# Reading a minibinder interface, mutation by mutation

The target is an RNA polymerase sigma factor 70 region 4 type 2 domain-containing protein from Actinomadura.

Target sequence: MGKHTGSLAPGLPGERARPAVVARAFQTLPSAHREILTETVFRDRSVNEAAATLGVPVDVVKVRVYHALRALNTALSAPHPMM

Starting minibinder: DLLDILEQLLDIFPVPERVKREFRRLLARLRAEGASPAEARRRFRESAEEARRQGDPEAQAFWERVLDIKDGIRRAAAA

Folding the sequences together gives this model.
């Protein structure tokens, strides 16, 4: 009857293996998503610099970053098929 | 730029309106100051610490998520 009476914390805003979890989710992203996040978030390049490096318009960089962050958050928030 | 990218997180993470307002105000201040990415990170850490001291777990969770995303990407990209 009381299957959910446990003191379980789903580990959402919990303590800290978070960077390792995020790093694993990052590695599951398509290479294009990983590339744009590496340039903008890891290297701290401006959108203009990332656009020049990747050979795409600035607006494309902005859209790619948005989709990459959204994909990362989805990987972190919802159970994904483990295949 | 980076601040515009981080603002997108407000549409992705479920946070209370008061936390959204605080985040937008901080971003506006950072933009006005011409803050570097390193300075922005320091301010995000300060916000997380303040939320912890005030006992505001929803704000604390958001600030920590922002930092975790940056740290996790840095960790994965460095490997």
């Amino acid at each position: 009857m009381g299957k959910h009476t446990g003191s379980l914390a789903p580990g959402l805003p919990g303590e800290r293996a978070r960077p390792a979890v995020v790093a694993r989710a990052f590695q599951t992203l398509p290479s294009a998503h990983r590339e744009i996040l590496t340039e903008t978030v890891f290297r701290d390049r401006s959108v203009n610099e990332a656009a020049a490096t990747l050979g795409v318009p600035v607006d494309v960089v902005k859209v790619r970053v948005y989709h990459a962050l959204r994909a990362l958050n989805t990987a972190l928030s919802a159970p994904h098929p483990m295949m | 730029d980076l601040l515009d990218i981080l603002e997108q997180l407000l549409d992705i993470f479920p946070v209370p309106e008061r936390v959204k307002r605080e985040f937008r105000r901080l971003l506006a201040r950072l933009r006005a100051e011409g803050a570097s990415p390193a300075e922005a990170r320091r301010r995000f850490r300060e916000s997380a610490e303040e939320a912890r001291r005030q006992g505001d777990p929803e704000a604390q969770a958001f600030w920590e998520r922002v930092l975790d995303i940056k740290d996790g990407i840095r960790r994965a990209a460095a490997a």

Every structure and outcome here comes from computation, and none reflects a measured affinity.

## 1. Alanine in place of Arg65, serine in place of Asp68

The starting design is the first template, the running best against which a variant is judged. Its Arg65 hydrogen-bonds to target Asn73 and rests on Leu76, while its Asp68 forms a salt bridge with target Arg16 and lies against Arg18.

The double mutation is predicted to be damaging. The variant cannot be placed reliably on the target, so its contacts are unknown. Lost polar interactions are a plausible cause, but neither mutation can be singled out.

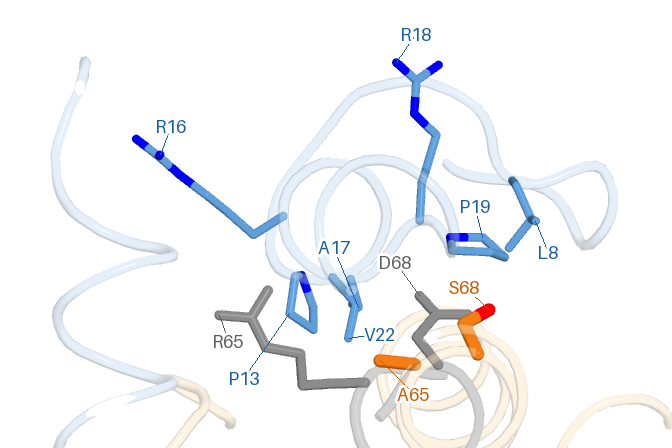
Alanine in place of Arg65 and serine in place of Asp68 near target Arg16 and Arg18, with old side chains gray, new ones orange and target residues blue. Here and below, any dashes link polar atoms that lie close in one sampled model; the text goes by what most predictions agree on, which may be fewer bonds.

## 2. Phenylalanine in place of Gln8, arginine in place of Ala40

Binder Gln8 leans on target Tyr66, and binder Ala40, in helix 3, has no consistent partner.

This variant outperforms the start in silico and becomes the template. Phe8 meets target Lys62, Val65, Tyr66 and Leu69, Arg40 forms a salt bridge with target Asp44, and binder Ile5 picks up target Val47. The gain could come from nonpolar burial, charge pairing or both.

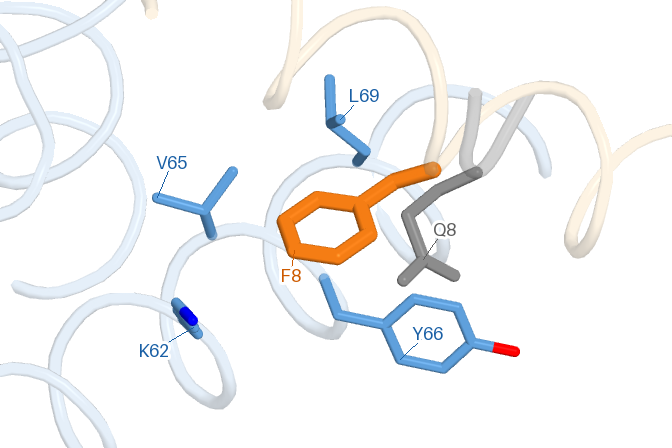
Phenylalanine in place of Gln8, with target Lys62, Val65, Tyr66 and Leu69.

## 3. Phenylalanine in place of Arg75

Arg75, in the binder's helix 4, lies across target Pro19, Ala20 and Ala23.

The mutation is predicted to be tolerated, and the template stays. Phe75 covers the same residues, suggesting that this patch needs a nonpolar surface more than a charge. Elsewhere, binder Pro57, Gln60 and Ala61 reach target Pro13, while binder Asp71 leaves target Pro19.

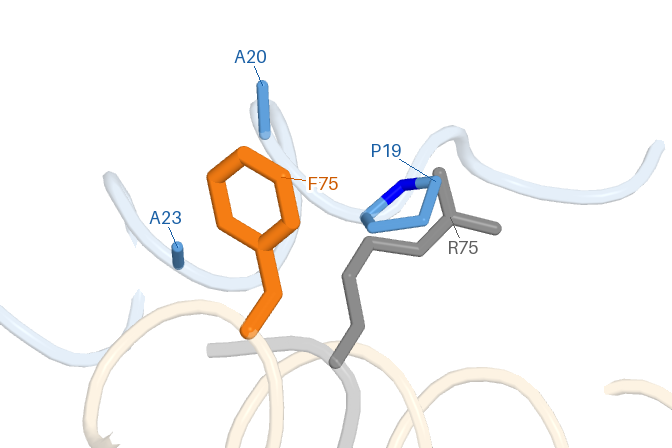
Phenylalanine in place of Arg75, with target Pro19, Ala20 and Ala23.

## 4. Leucine in place of Phe8

The ring of Phe8, in the binder's helix 1, sits against target Lys62, Val65, Tyr66 and Leu69.

The variant is expected to bind about as well as the template and is not carried forward. Leu8 keeps only target Val65 and Tyr66, so a smaller hydrophobic side chain appears sufficient.

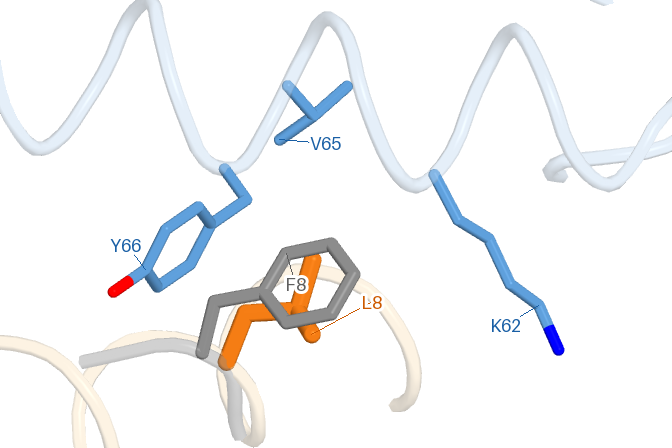
Leucine in place of Phe8 near target Lys62, Val65 and Tyr66, with the old binder overlaid on the new pose.

## 5. Glutamate in place of Asp68

In this template, binder Asp68 nestles against target Arg18 and forms a salt bridge with it.

The variant underperforms in silico. Glu68 only grazes target Arg18, Pro19 and Val22, and the salt bridge is gone. The charge is unchanged, so the extra methylene group probably positions the carboxylate less well.

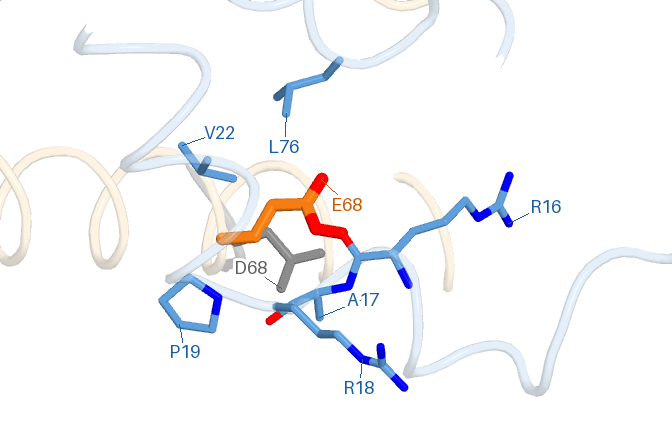
Glutamate in place of Asp68, with target Arg16, Arg18, Pro19 and Val22.

## 6. Methionine in place of Ala76, phenylalanine in place of Ala77

Near the end of the binder's helix 4, Ala76 touches target Ala23 and Phe26, and Ala77 touches target Phe42.

Together the mutations are predicted to be tolerated, leaving the template unchanged. Met76 trades target Phe26 for Gln27, and Phe77 adds target Thr38. The binder also gains contacts with target Pro10 and Pro13, but its Asp71 and Arg75 lose target Pro19 and Ala23, respectively. Gains and losses may cancel.

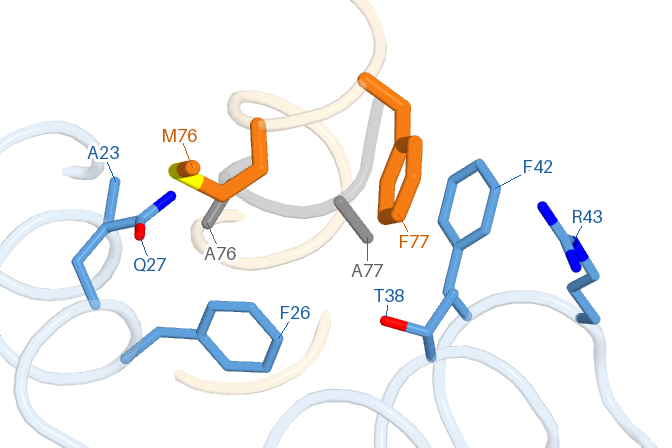
Methionine in place of Ala76 and phenylalanine in place of Ala77, with target Ala23, Phe26, Gln27, Thr38 and Phe42.

## 7. Leucine in place of Phe8, glutamate in place of Phe13

Binder Phe8 covers target Lys62, Val65, Tyr66 and Leu69. Binder Phe13, in the loop after helix 1, rests on target Asn73.

This variant is expected to be a weaker binder. Leu8 holds only target Tyr66, Glu13 finds no lasting partner, and binder Ile73 loses target Leu72. Since Leu8 alone is tolerated in variant 4, the likelier cause is Glu13, which puts a charge where a nonpolar ring had been.

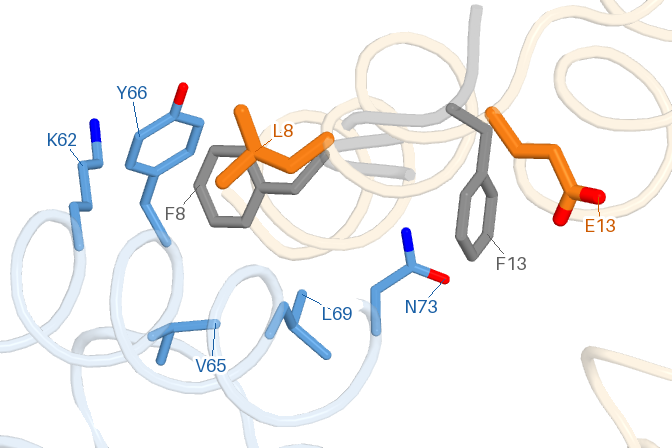
Leucine in place of Phe8 and glutamate in place of Phe13, with target Val65, Tyr66, Leu69 and Asn73.

## 8. Serine in place of Asp1

Asp1, at the binder's N-terminus, just brushes target Ser46 and Val47.

The mutation is predicted to be advantageous and enters the template. Ser1 brushes the same residues, so the contacts do not explain the gain. Removing a negative charge in the neighborhood of target Asp44 and Glu49 is one possibility.

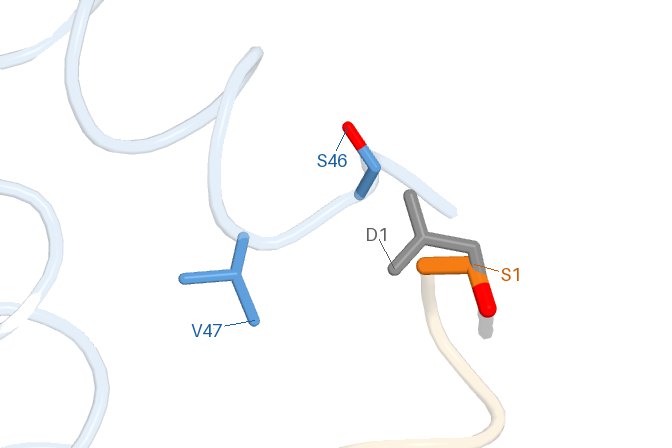
Serine in place of Asp1, with target Ser46 and Val47.

## 9. Glutamine in place of Ser1, leucine in place of Ile5

Binder Ser1 skims target Ser46 and Val47, while Ile5, early in the binder's helix 1, fits against target Thr40, Val47 and Val65.

In silico, the variant underperforms by a wide margin. Gln1 stays peripheral, and Leu5 keeps isoleucine's partners and adds target Lys62, so no lost contact accounts for the drop. Longer side chains may fit this corner poorly, but the two effects cannot be separated.

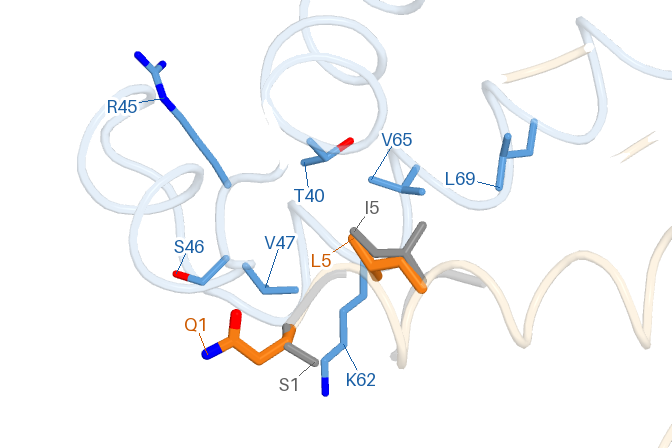
Glutamine in place of Ser1 and leucine in place of Ile5, with target Thr40, Ser46, Val47, Lys62 and Val65.

## 10. Glutamate in place of Asp68, alanine in place of Gly72

Here binder Asp68 forms salt bridges with target Arg16 and Arg18, and binder Gly72 makes faint contact with target Pro19, Val22 and Ala23.

The pair is predicted to be damaging. Both new residues meet target Val22, but Glu68 bridges only to Arg18. Along the binder's helix 4, Arg65 and Ile73 gain contacts while Asp71, Ala76 and Ala78 lose some. Variant 5 suggests that glutamate is again at fault, though Ala72 is never tested alone.

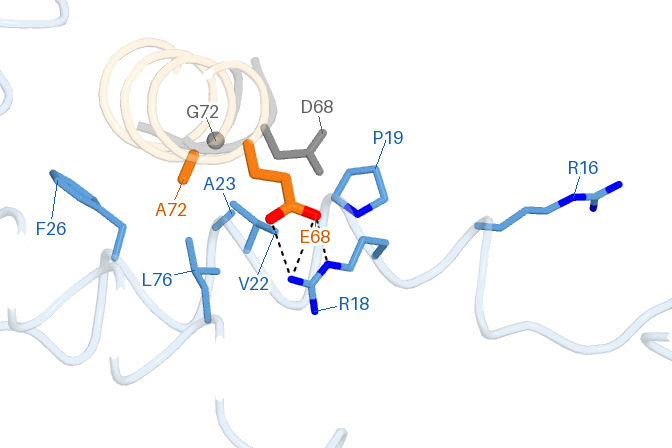
Glutamate in place of Asp68 and alanine in place of Gly72, with target Arg16, Arg18, Pro19 and Val22.

## 11. Valine in place of Ala77

The methyl group of binder Ala77 rests on target Phe42.

The variant is expected to be a stronger binder and becomes the template. Val77 reaches target Phe26 and Thr38 as well as Phe42, although binder Ala78 lets go of Phe42. Valine's compact branch probably fills this largely nonpolar hollow. The bulkier phenylalanine, tried alongside Met76, misses target Phe26.

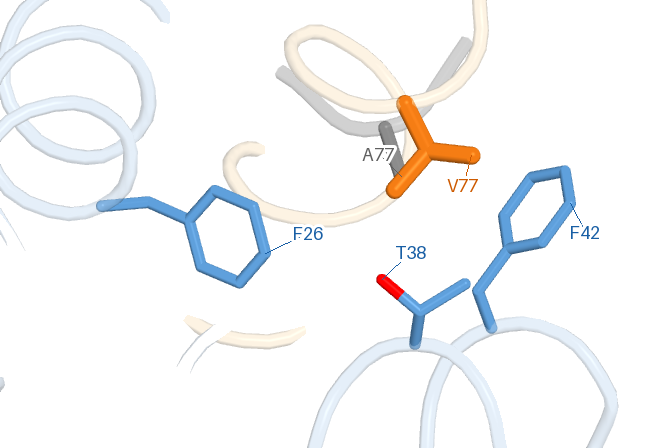
Valine in place of Ala77, with target Phe26, Thr38 and Phe42.

## 12. Proline in place of both Asp11 and Arg65

Binder Asp11 lightly touches target Tyr66. Binder Arg65 hydrogen-bonds to target Asn73 and lies against Leu76.

These mutations are predicted to be severely damaging. Pro11 has no stable contact, Pro65 only grazes target Gly11, and the binder shifts. Its N-terminus engages target Thr40, Asp44 and Arg45, while its Phe8 loses target Val65, Tyr66 and Leu69. Proline lacks the amide hydrogen needed beyond a helix's first turn, so either mutation could distort its helix.

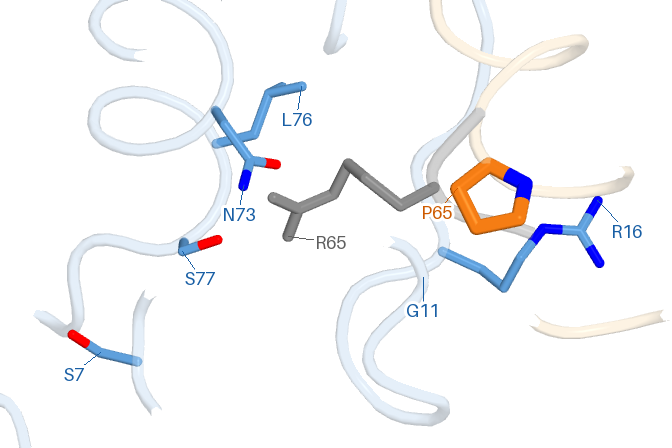
Proline in place of Arg65, with target Gly11, Asn73 and Leu76.

## 13. Glutamate in place of Phe13, alanine in place of Val77

Binder Phe13 now only skims target Asn73, while binder Val77 sits among target Phe26, Thr38 and Phe42.

The result is expected to be a much weaker binder. Glu13 has no regular partner, Ala77 keeps just a faint contact with target Thr38, and binder Arg65 loses target Leu76. Variants 7 and 11 suggest that both mutations contribute, each by removing nonpolar surface.

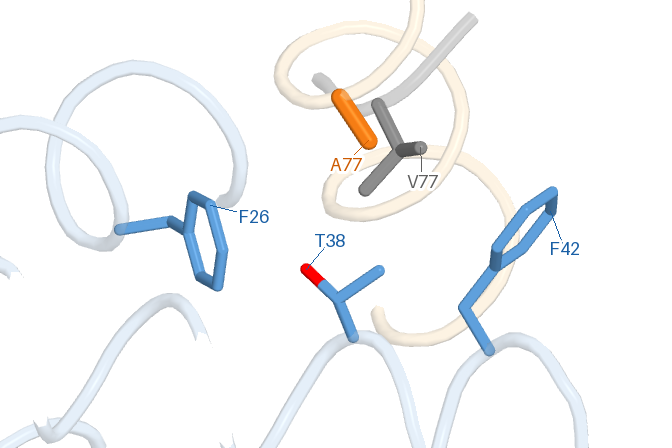
Alanine in place of Val77, with target Phe26, Thr38 and Phe42.

## 14. Tryptophan in place of Asp68

Binder Asp68 lies against target Arg18, pairing with its positive charge.

Tryptophan underperforms aspartate in silico. Its ring touches target Arg18 and Pro19 but cannot form a salt bridge. Together with the serine and glutamate variants, this suggests that the position favors a side chain that is both short and acidic.

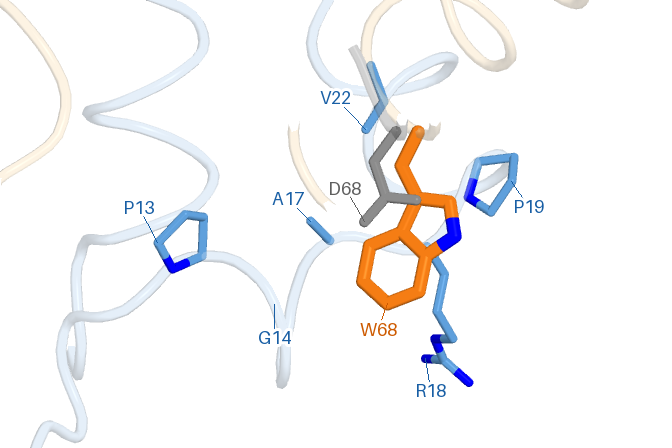
Tryptophan in place of Asp68, with target Arg18, Pro19 and Val22.

## 15. Proline in place of Ile5

In the current template, binder Ile5 contacts target Thr40 and Val65.

The mutation is predicted to be highly advantageous and is carried forward. Pro5 keeps those partners and adds target Arg45, Ser46 and Val47, and binder Leu3 forms a main-chain hydrogen bond with the backbone of target Val47. Binder Leu6 takes over target Val41 from Leu2, Asp11 takes over target Tyr66 from Ile12, and Phe8 loses target Leu69.

Proline is comfortable at the start of a helix, where its missing amide hydrogen costs little. Its rigid ring probably sets up the preceding backbone to pair with the target.

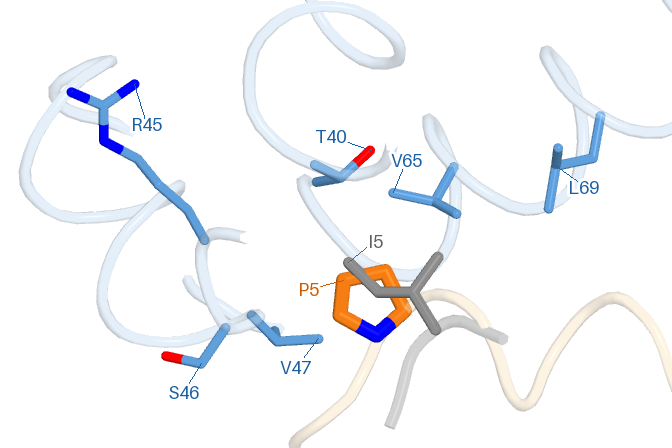
Proline in place of Ile5, with target Thr40, Arg45, Ser46, Val47 and Val65.

## 16. Valine in place of Pro5

Binder Pro5 is tucked against target Thr40, Arg45, Ser46, Val47 and Val65.

The variant underperforms heavily in silico. Val5 contacts target Thr40, Val41, Val65 and Leu69, away from the loop. The backbone hydrogen bond from binder Leu3 disappears, as do the new contacts of Leu6 and Asp11, although binder Ile12 and Arg65 regain partners. Valine is close to proline in size, so backbone shape is the likelier source of proline's advantage.

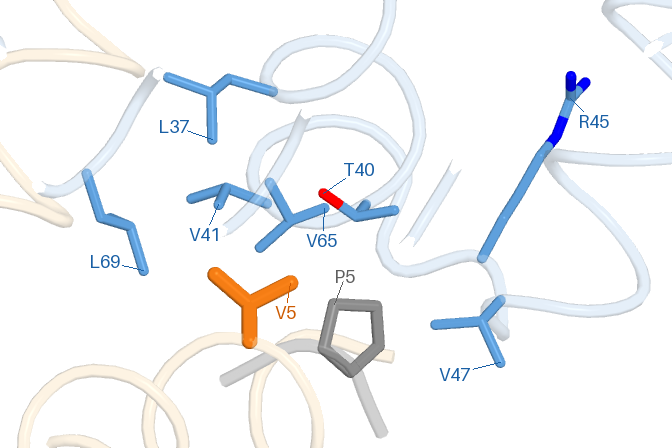
Valine in place of Pro5, with target Thr40, Val41, Val47, Val65 and Leu69.

## 17. Leucine in place of Arg65

With Pro5 in the template, binder Arg65 makes only glancing contact with target Asn73.

Leucine is predicted to be tolerated, and the template keeps arginine. Leu65 has no persistent contact. Binder Leu3 and Ile12 settle against target Val47 and Tyr66, and binder Arg75 moves from target Ala20 and Ala23 to Pro19. Arg65 apparently contributes little in this pose.

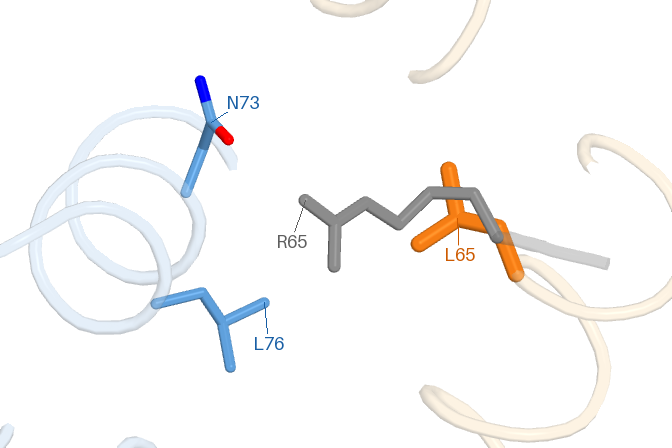
Leucine in place of Arg65, with target Asn73 and Leu76.

## 18. Valine in place of Ile12

Ile12, at the end of the binder's helix 1, touches target Leu69, Arg70 and Asn73.

The variant matches the template in silico and does not replace it. Val12 reaches the same residues, so isoleucine's extra carbon seems dispensable.

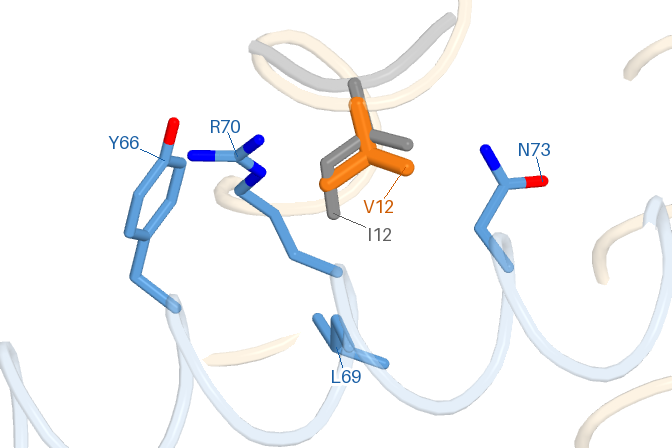
Valine in place of Ile12, with target Leu69, Arg70 and Asn73.

## 19. Leucine in place of Phe8, alongside Pro5

Binder Phe8 now lies against target Lys62, Val65 and Tyr66.

The mutation is again predicted to be tolerated, and Phe8 stays. Leu8 holds target Lys62 and Val65, while binder Ile12 picks up target Tyr66, perhaps compensating for the missing ring. Binder Arg31 also gains a hydrogen bond to the backbone of target Arg45.

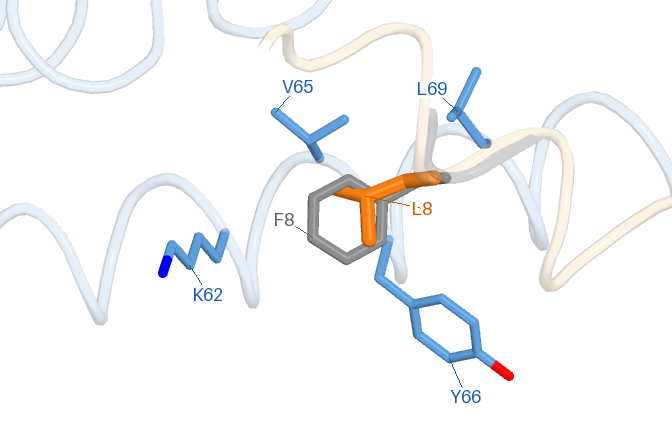
Leucine in place of Phe8, with target Lys62, Val65, Tyr66 and Leu69.

## What this target wants from a binder

The best design overall is variant 15, which carries Ser1, Pro5, Phe8, Arg40 and Val77. Its interface is modelled with confidence, and it is expected to be a much stronger binder than the start.

Final sequence: SLLDPLEFLLDIFPVPERVKREFRRLLARLRAEGASPAERRRRFRESAEEARRQGDPEAQAFWERVLDIKDGIRRAVAA

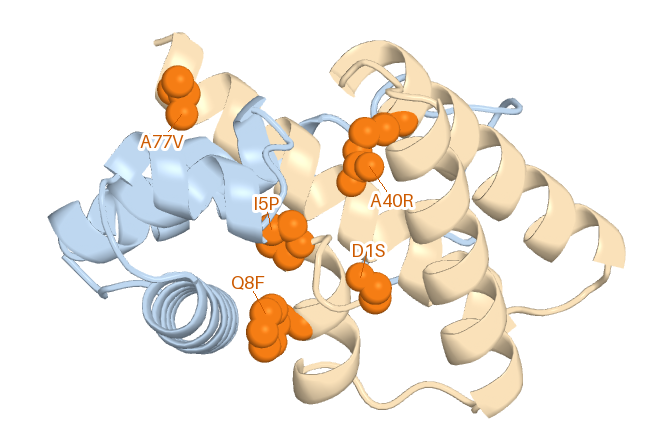
The final complex, with the target pale blue, the binder pale orange and side chains that differ from the start as orange spheres.

The predictions favor an interface carried mainly by binder helices 1 and 4. Helix 1 does best with proline at position 5, against target Arg45, Ser46 and Val47, and with serine at the nearby N-terminus. Hydrophobic residues at binder positions 8, 9, 12 and 13 then follow the target helix from Lys62 to Asn73. Phenylalanine or leucine serves at 8, and isoleucine or valine at 12.

On helix 4, the predictions favor aspartate at 68 beside target Arg18, although the final model shows contact there without a salt bridge, and valine at 77 among target Phe26, Thr38 and Phe42. Binder Ile73 covers target Phe26, Leu37 and Val41, and binder Lys70 joins Arg40 in pairing with target Asp44, but none of these three is tested alone. Position 75 accepts arginine or phenylalanine.

The predictions disfavor glutamate or tryptophan at 68, glutamate at 13, a return to alanine at 77, and isoleucine or valine instead of proline at 5. They also disfavor three pairs tested only together: Gln1 with Leu5, Ala65 with Ser68, and prolines within the helices at 11 and 65.